# Side-chain changes in an antibody Fv directed at a DUF6953 family protein

The binder covers a surface of the DUF6953 family protein from *Rhizobium fredii* made of short strands, a loop between them and parts of the neighboring helices.

Target sequence: MTAKANDVAAWMMDALAADGTLYQDVAASSVADRFGQDFLIINANGNFGLSKAVLAAFNKLSGDNVVWSKSERCWRFRQDYDLPGRQQP

The binder is an antibody Fv, numbered sequentially along each chain.

Starting design: VH: EVQLVESGGGLVKPGGSLKLSCAASGFTVSEYIMSWVRQTPEKRLEWVAMINDDDGSTYYPDSVKGRFTISRDNAKNTLYLQMSSLRSEDTAMYYCARGFKLLSLDYWGQGTLVTVSA VL: DIQMTQSPASQSASLGESVTITCLASQTISSFLAWYQQKPGKSPQLLIYAASKLMDGVPSRFSGSGSGTKFSFKISSLQAEDFVSYYCQQYRQVPTTFGGGTKLEIK

The two are predicted to dock like this:
Amino acid sequence: MTAKANDVAAWMMDALAADGTLYQDVAASSVADRFGQDFLIINANGNFGLSKAVLAAFNKLSGDNVVWSKSERCWRFRQDYDLPGRQQP
Amino acid sequence: EVQLVESGGGLVKPGGSLKLSCAASGFTVSEYIMSWVRQTPEKRLEWVAMINDDDGSTYYPDSVKGRFTISRDNAKNTLYLQMSSLRSEDTAMYYCARGFKLLSLDYWGQGTLVTVSA
Amino acid sequence: DIQMTQSPASQSASLGESVTITCLASQTISSFLAWYQQKPGKSPQLLIYAASKLMDGVPSRFSGSGSGTKFSFKISSLQAEDFVSYYCQQYRQVPTTFGGGTKLEIK
Repeated sequence: MTAKANDVAAWMMDALAADGTLYQDVAASSVADRFGQDFLIINANGNFGLSKAVLAAFNKLSGDNVVWSKSERCWRFRQDYDLPGRQQP
Repeated sequence: EVQLVESGGGLVKPGGSLKLSCAASGFTVSEYIMSWVRQTPEKRLEWVAMINDDDGSTYYPDSVKGRFTISRDNAKNTLYLQMSSLRSEDTAMYYCARGFKLLSLDYWGQGTLVTVSA
Repeated sequence: DIQMTQSPASQSASLGESVTITCLASQTISSFLAWYQQKPGKSPQLLIYAASKLMDGVPSRFSGSGSGTKFSFKISSLQAEDFVSYYCQQYRQVPTTFGGGTKLEIK
């Protein structure tokens, strides 16, 4: 199971690198198409999100260079103005 | 063996209230997305509530929001639908159903009939 | 909300024939589409999820296809027990919504 989550995480890194920004809803739809629906959840606001296993694998793979923007609901590369940690406003 | 058994349906006047139950066996309700789906006399299927497996967040379509409440009792392994301010268009067979992949529904109960009539 | 338009509302066919039922979504639902069978007096039964994936135990004469907004459900070599009702469901977003149904009747 974690090996499949790692494949999804690797794809997410490639998608982020190609575009500079990876929106959660785009990631979820693409992951479902490419890897299947087992990697998706319904999050607290009723939208699709990625499973805990996928997020754990992606966070490990992307490290400190990638941050999560709460307001934009996207991952992007860290900038000099970002706060410490992964979570950004 | 997975089973879902609805109960609590009946005849109720407009404006009335009713609480439906869905006794689950063969699985733990809190580990799955659970839904209520109704089937009207015209055979239309309408989803009316869900409760999420993780944080227990609930969702409703606009047609029943504010009038229906889904809940669960994990100790009894039972799902509930509290209905209030009932209208004639709420007349339907009410099914509880278990989420399979997201909101696709792999197990359904036999249903319980709710009739709203003056 | 996403509207699902299912056609035809009813269809006559003979044993051994093939039939196709169509669902159109009012906006893209990718492949988040399910197909259900409902026998008279019974609750719906999930046959297909993810537009094309058969549930375990579903005979191979049932198939689904499509992505985006147009989806097809096909029954090949119709058997007597297949002359019942069928529904599609989009589960791309909340509220999840169903098509209006198709009643399959024997000629």

The target's strands contribute L40, I41, I42, N43, G46 and F48, the loop A44 and N45, and the helices A32, Q37, D38 and K52. All structures and binding effects described here come from computation rather than measurement. Each variant is built on and compared with the working design, the best one up to that point.

## 1. Heavy-chain S57R/L102I

Heavy-chain S57R/L102I is a much poorer predicted binder than the starting design and is dropped. Originally, S57 in CDR-H2 grazes target A44, while L102 in CDR-H3 rests against the hydrophobic target residues L40, I41, I42 and F48. The variant cannot be placed reliably on the target. Either the bulky arginine or isoleucine's branch near the backbone could disturb the fit.

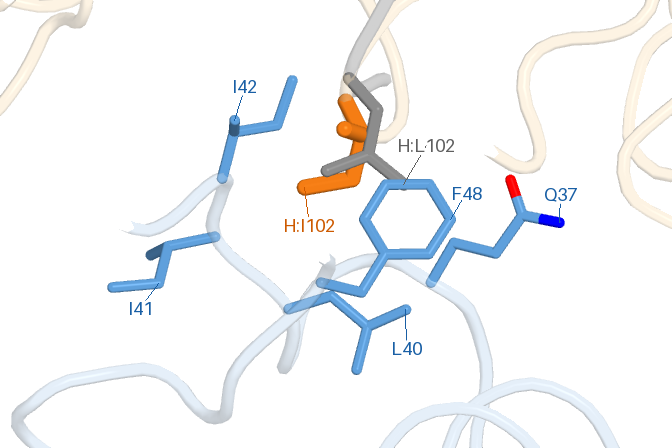
Heavy-chain L102I beside target Q37, L40, I41, I42 and F48, with the old side chain in gray, the new one in orange and target residues in blue. The close-ups each come from a single predicted structure, whose polar contacts are dashed; only those that persist from model to model count as bonds in the text.

## 2. Heavy-chain S104T/light-chain S31K

Heavy-chain S104T/light-chain S31K gives a better predicted binder and becomes the working design. Neither serine nor threonine at CDR-H3 position 104 holds a lasting contact with the target. In CDR-L1, S31 brushes target D33 and Q37, and K31 brushes only Q37. A positive charge may suit the nearby acidic surface, but the contacts do not explain the gain, and neither change can be credited alone.

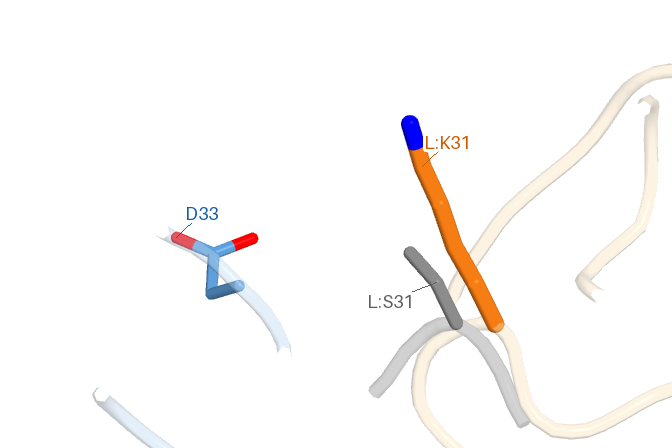
Light-chain S31K with target D33.

## 3. Heavy-chain L102V

With heavy-chain L102V, the Fv is a much poorer predicted binder. Valine still meets target L40, I42 and F48 but no longer reaches I41, and a new contact between heavy-chain Y59 and target I42 does not compensate. The shorter side chain probably underfills this hydrophobic patch, so leucine stays.

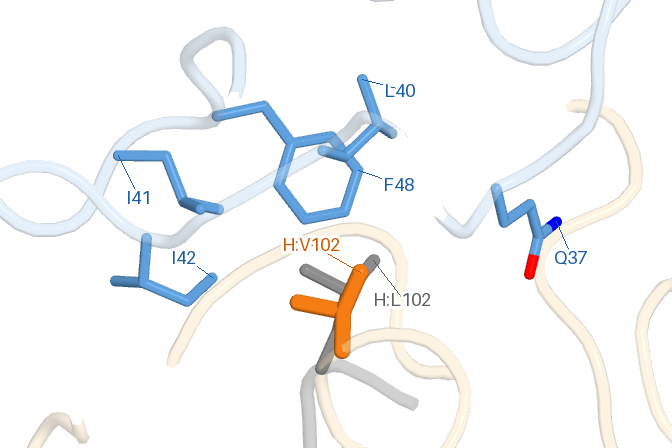
Heavy-chain L102V among target Q37, L40, I41, I42 and F48.

## 4. Heavy-chain D54Y

Heavy-chain D54Y is neither a better nor a poorer predicted binder, and it is not adopted. D54 in CDR-H2 forms a salt bridge with target K52, whereas tyrosine only skims I41, I42, A44 and K52. Heavy-chain N52 gains a hydrogen bond to the target N43 backbone, and heavy-chain D55 settles against target A44. These gains may offset the lost charge pair.

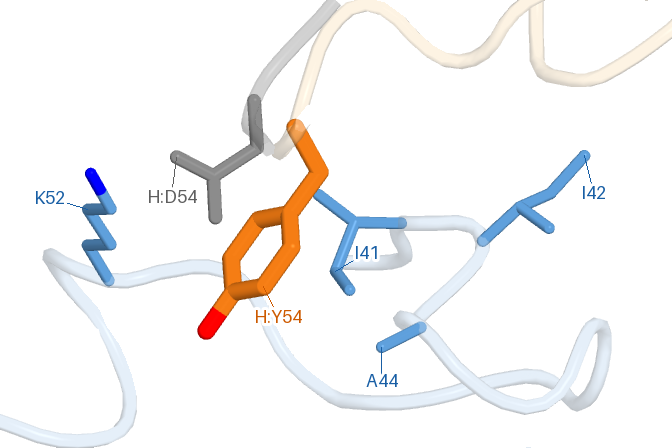
Heavy-chain D54Y near target I41, I42, A44 and K52.

## 5. Heavy-chain L105F

Heavy-chain L105F yields a comparable predicted binder, and leucine is retained. This CDR-H3 position has no persistent contact with the target as either residue, so the aromatic ring appears to have nothing new to engage.

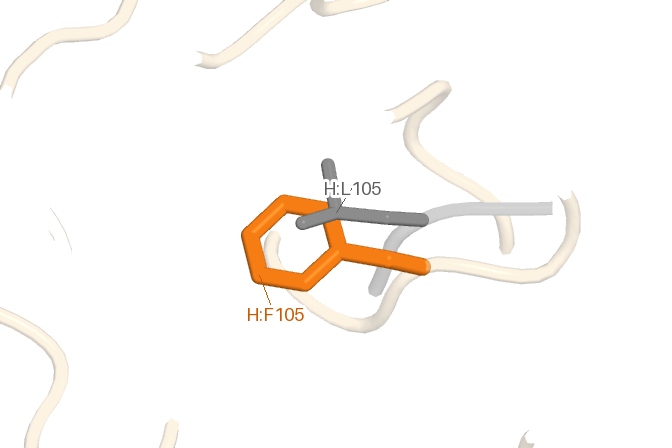
Heavy-chain L105F, with no target residue close enough to be drawn.

## 6. Heavy-chain D54R

The heavy-chain D54R variant is about as good a predicted binder as the working design, which keeps D54. Arginine gives up the salt bridge with target K52 and lies against I41, while heavy-chain N52 again gains a hydrogen bond to the target N43 backbone. Since even a charge reversal is tolerated, the salt bridge seems replaceable.

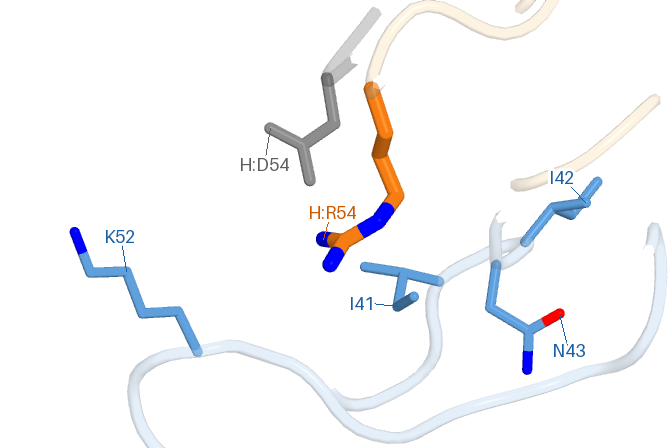
Heavy-chain D54R alongside target I41, I42, N43 and K52.

## 7. Light-chain R92I

Light-chain R92I makes a far poorer predicted binder and is discarded. R92 in CDR-L3 lies against target F48, which isoleucine scarcely reaches. Heavy-chain Y59 also loses its hydrogen bond to the target N45 backbone. Arginine's long chain and flat, charged tip can both interact favorably with an aromatic ring, and a short, branched residue probably cannot substitute.

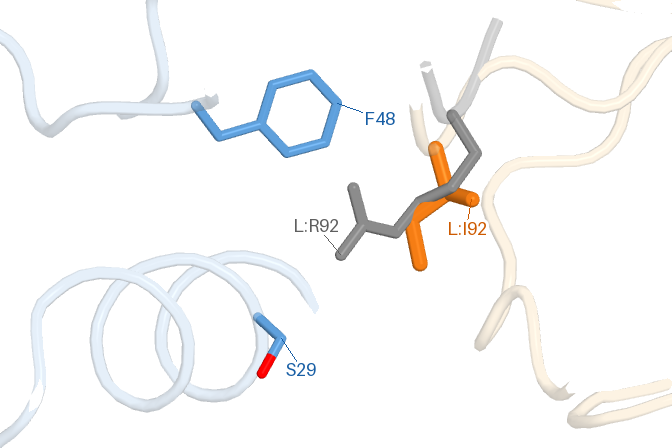
Light-chain R92I with target S29 and F48.

## 8. Heavy-chain L103P/light-chain K31S

Combining heavy-chain L103P/light-chain K31S produces a much poorer predicted binder, so both changes are dropped. In the working design, CDR-H3 L103 covers target I42 and light-chain K31 grazes target Q37. The variant has no dependable modelled position. Proline could distort CDR-H3 and remove hydrophobic cover, but the return to serine may contribute too.

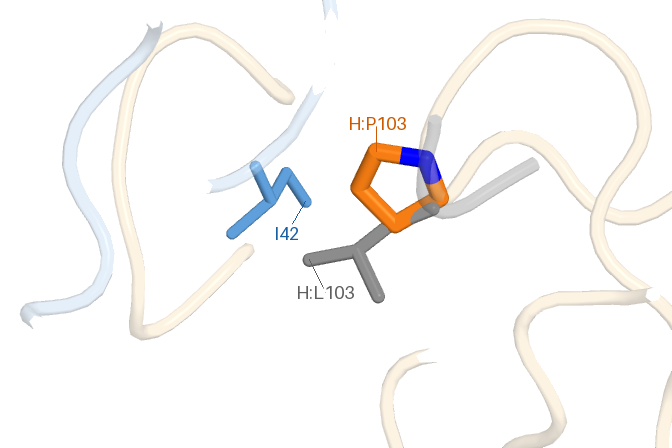
Heavy-chain L103P next to target I42.

## 9. Heavy-chain D55N/light-chain Y91F

Heavy-chain D55N/light-chain Y91F is a substantially poorer predicted binder and is not kept. In CDR-L3, phenylalanine preserves Y91's contact with target Q37 but, lacking the hydroxyl, loses the hydrogen bond. In CDR-H2, asparagine loses D55's faint contact with target A44.

Heavy-chain K101 gains contact with target Q37, but other heavy-chain interactions disappear: I33 with target I42, the D54 salt bridge with target K52, and the Y59 hydrogen bond to the target N45 backbone. The interface appears to loosen broadly, and either change could be responsible.

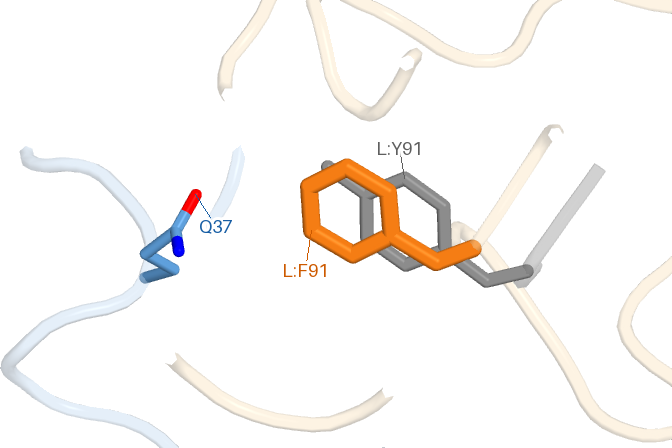
Light-chain Y91F beside target Q37.

## 10. Heavy-chain L102M/light-chain V94G

A much poorer predicted binder results from heavy-chain L102M/light-chain V94G, and neither change is retained. Beforehand, heavy-chain L102 sits on target L40, I41, I42 and F48, and V94 in CDR-L3 lightly touches target G46. The new complex is too uncertain to assign contacts. Flexible methionine may fit the patch less snugly, and glycine may slacken CDR-L3.

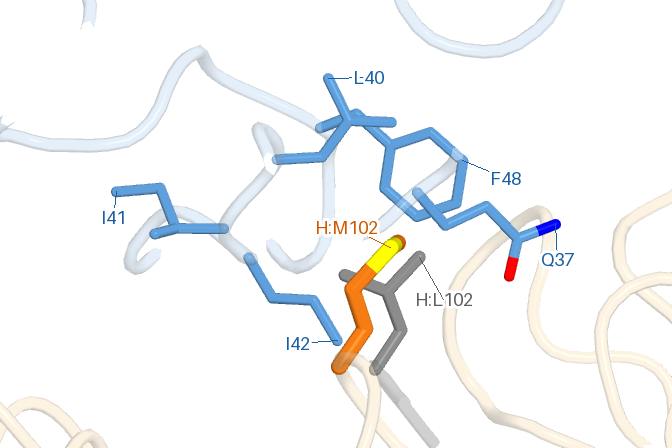
Heavy-chain L102M with target Q37, L40, I41, I42 and F48.

## 11. Heavy-chain L102F/light-chain R92L

The pair heavy-chain L102F/light-chain R92L is a far poorer predicted binder and is set aside. Both original residues contact target F48, with L102 also covering L40, I41 and I42. No reliable arrangement emerges for the variant. A rigid ring may crowd the leucine's site just as F48 loses its arginine partner, but the effects cannot be separated here.

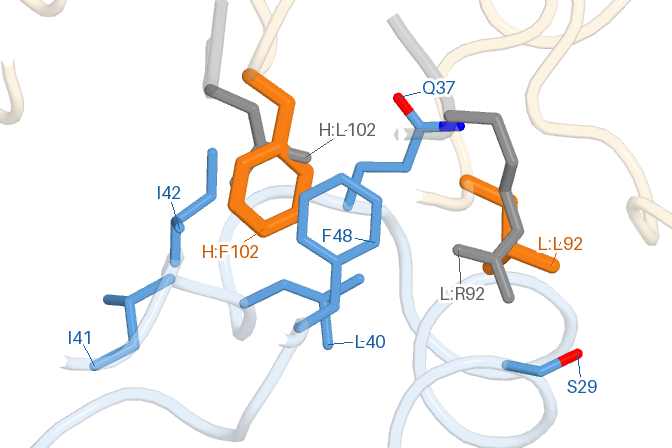
Heavy-chain L102F and light-chain R92L with target S29, Q37, L40, I41, I42 and F48.

## 12. Heavy-chain L102Y/L103M

Heavy-chain L102Y/L103M leaves the Fv a much poorer predicted binder, and both leucines stay. Together they cover the target's hydrophobic strand surface, with L103 on I42. The variant's placement is unresolved. Tyrosine brings bulk and a polar hydroxyl to a nonpolar site, a plausible cause, although the methionine may share the responsibility.

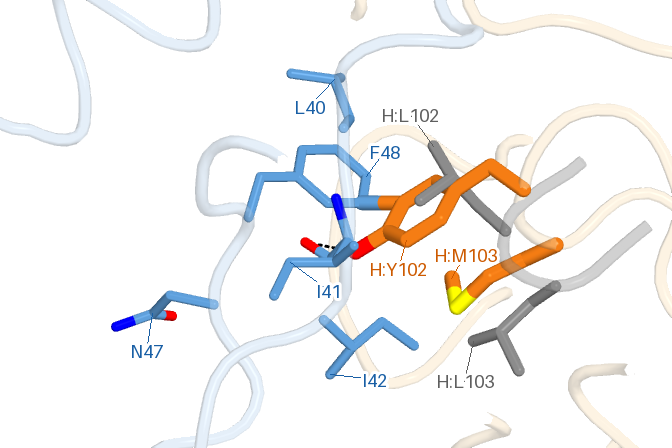
Heavy-chain L102Y/L103M near target L40, I41, I42, N47 and F48.

## 13. Light-chain K31L

Light-chain K31L is a poorer predicted binder, so lysine remains. Both residues make only marginal contact with target Q37, which leaves the decline unexplained by contacts. One possibility is that this peripheral position, near acidic target residues, suits a charged side chain more than a hydrophobic one.

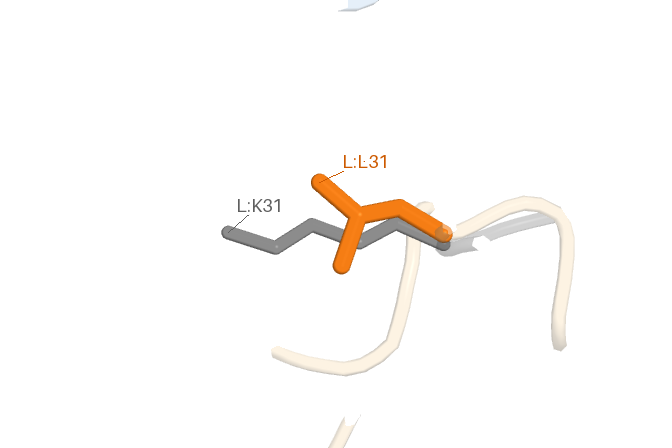
Light-chain K31L, with no target residue near enough to be drawn.

## 14. Heavy-chain Y59F

Heavy-chain Y59F is a better predicted binder and joins the working design. Y59 in CDR-H2 hydrogen-bonds to the target backbone at N43, A44, N45 and G46 and leans on N45 and G46. Phenylalanine forfeits those bonds but lies against A44, N45 and G46. Ring contact with this loop seems to matter more than the hydroxyl, whose bonds may not repay the cost of removing it from water.

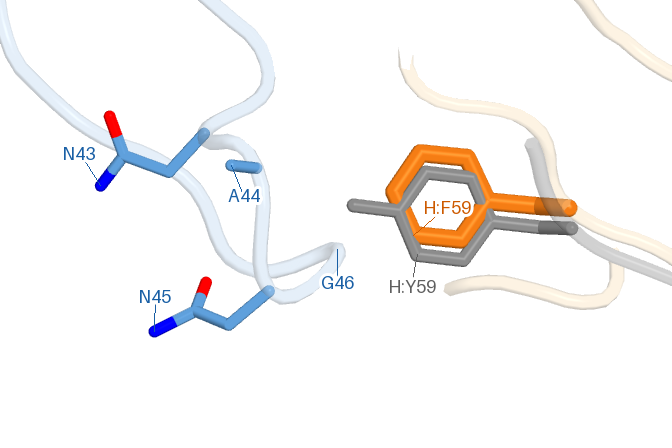
Heavy-chain Y59F at target N43, A44, N45 and G46.

## 15. Light-chain Y91L

Introducing light-chain Y91L gives a much poorer predicted binder, and tyrosine is kept. Y91 both rests on target Q37 and hydrogen-bonds to it, while leucine only grazes Q37 and F48. Heavy-chain K101 and L102 gain contact with target Q37, K101 also through a backbone hydrogen bond, without making up the loss. Together with variant 9, this suggests that Q37 favors a ring bearing a hydroxyl.

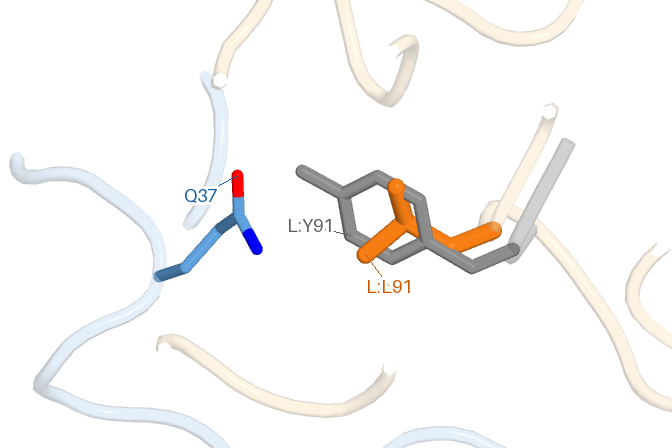
Light-chain Y91L next to target Q37.

## 16. Light-chain R92L

On its own, light-chain R92L is a poorer predicted binder and is not carried forward. Leucine maintains the contact with target F48, which may be why it costs less than isoleucine did. The remaining deficit suggests that arginine's charge or reach adds something beyond nonpolar contact.

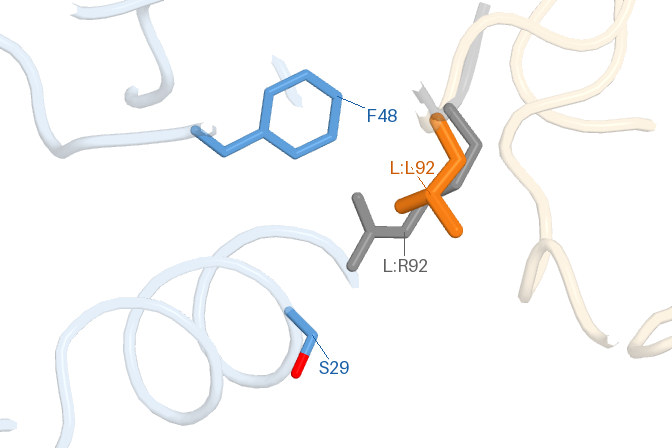
Light-chain R92L alongside target S29 and F48.

## 17. Heavy-chain K101I

With heavy-chain K101I, the Fv is a better predicted binder, and the working design takes up the change. K101 in CDR-H3 touches target D38 and forms a salt bridge with it. Isoleucine loses the charge pair but fits against both Q37 and D38. Exposed salt bridges often contribute little, and a compact side chain covering the nonpolar parts of these residues may be worth more.

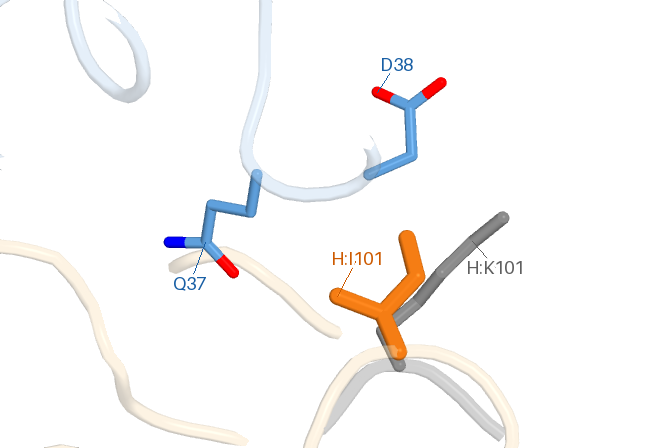
Heavy-chain K101I beside target Q37 and D38.

## 18. Heavy-chain I101Y/light-chain K31R

Heavy-chain I101Y/light-chain K31R is a far poorer predicted binder and is dropped. Tyrosine contacts target Q37 and D38 as isoleucine does. Light-chain K31 makes a backbone hydrogen bond with target Q37 in the working design, whereas arginine merely brushes D33 and Q37. Light-chain F32 gains contact with target A32, and heavy-chain S57 loses contact with target A44. Either larger side chain could be shifting the Fv.

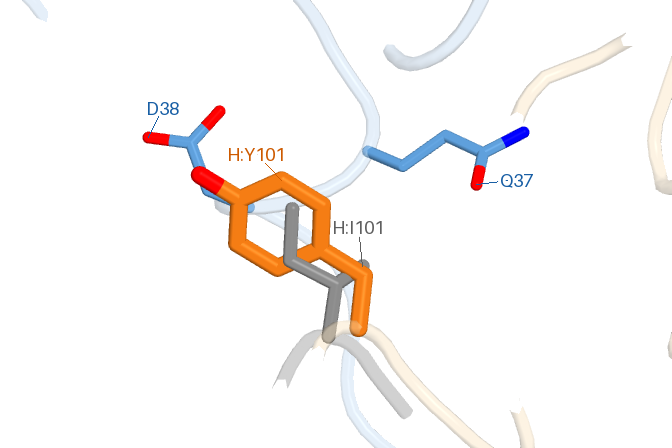
Heavy-chain I101Y with target Q37 and D38.

## The final design and what the target favors

The best design is variant 17, which carries heavy-chain Y59F/K101I/S104T and light-chain S31K. It is a much better predicted binder than the starting design, and its interface is modelled with confidence.

Final design: VH: EVQLVESGGGLVKPGGSLKLSCAASGFTVSEYIMSWVRQTPEKRLEWVAMINDDDGSTFYPDSVKGRFTISRDNAKNTLYLQMSSLRSEDTAMYYCARGFILLTLDYWGQGTLVTVSA VL: DIQMTQSPASQSASLGESVTITCLASQTISKFLAWYQQKPGKSPQLLIYAASKLMDGVPSRFSGSGSGTKFSFKISSLQAEDFVSYYCQQYRQVPTTFGGGTKLEIK

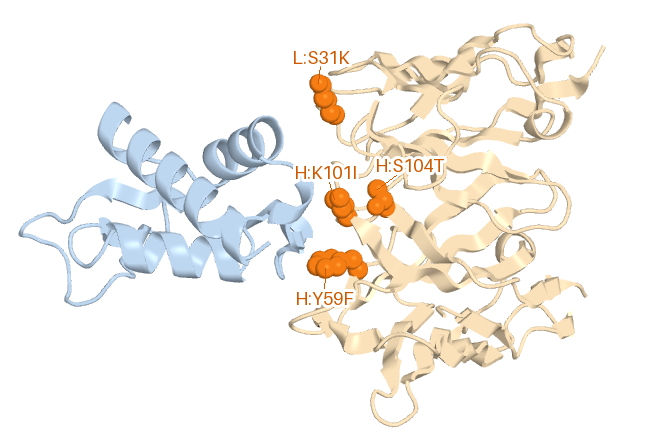
The whole final complex, with the target in pale blue, the binder in pale orange and side chains that differ from the start as orange spheres.

The predictions favor close hydrophobic cover of the target's strands. Heavy-chain L102 sits on target L40, I41 and F48, while heavy-chain I33, M50 and L103 surround target I42 and heavy-chain N52 hydrogen-bonds to its backbone. Every variant replacing L102 is a much poorer predicted binder, although only valine is tested alone. Target F48 also meets light-chain F32 and R92, and arginine is preferred to either isoleucine or leucine at position 92.

Polar interactions differ in their predicted value. Target Q37 favors tyrosine at light-chain 91, and lysine does better than leucine at nearby light-chain 31. By contrast, the A44–G46 loop prefers phenylalanine to tyrosine at heavy-chain 59, and the Q37/D38 surface prefers isoleucine to lysine at heavy-chain 101. Heavy-chain 54 and 105 accept the replacements tried without benefit.

The predictions argue against reshaping heavy-chain L102, swapping light-chain Y91 or R92 for aliphatic residues, or assuming that every salt bridge and hydrogen bond must be preserved.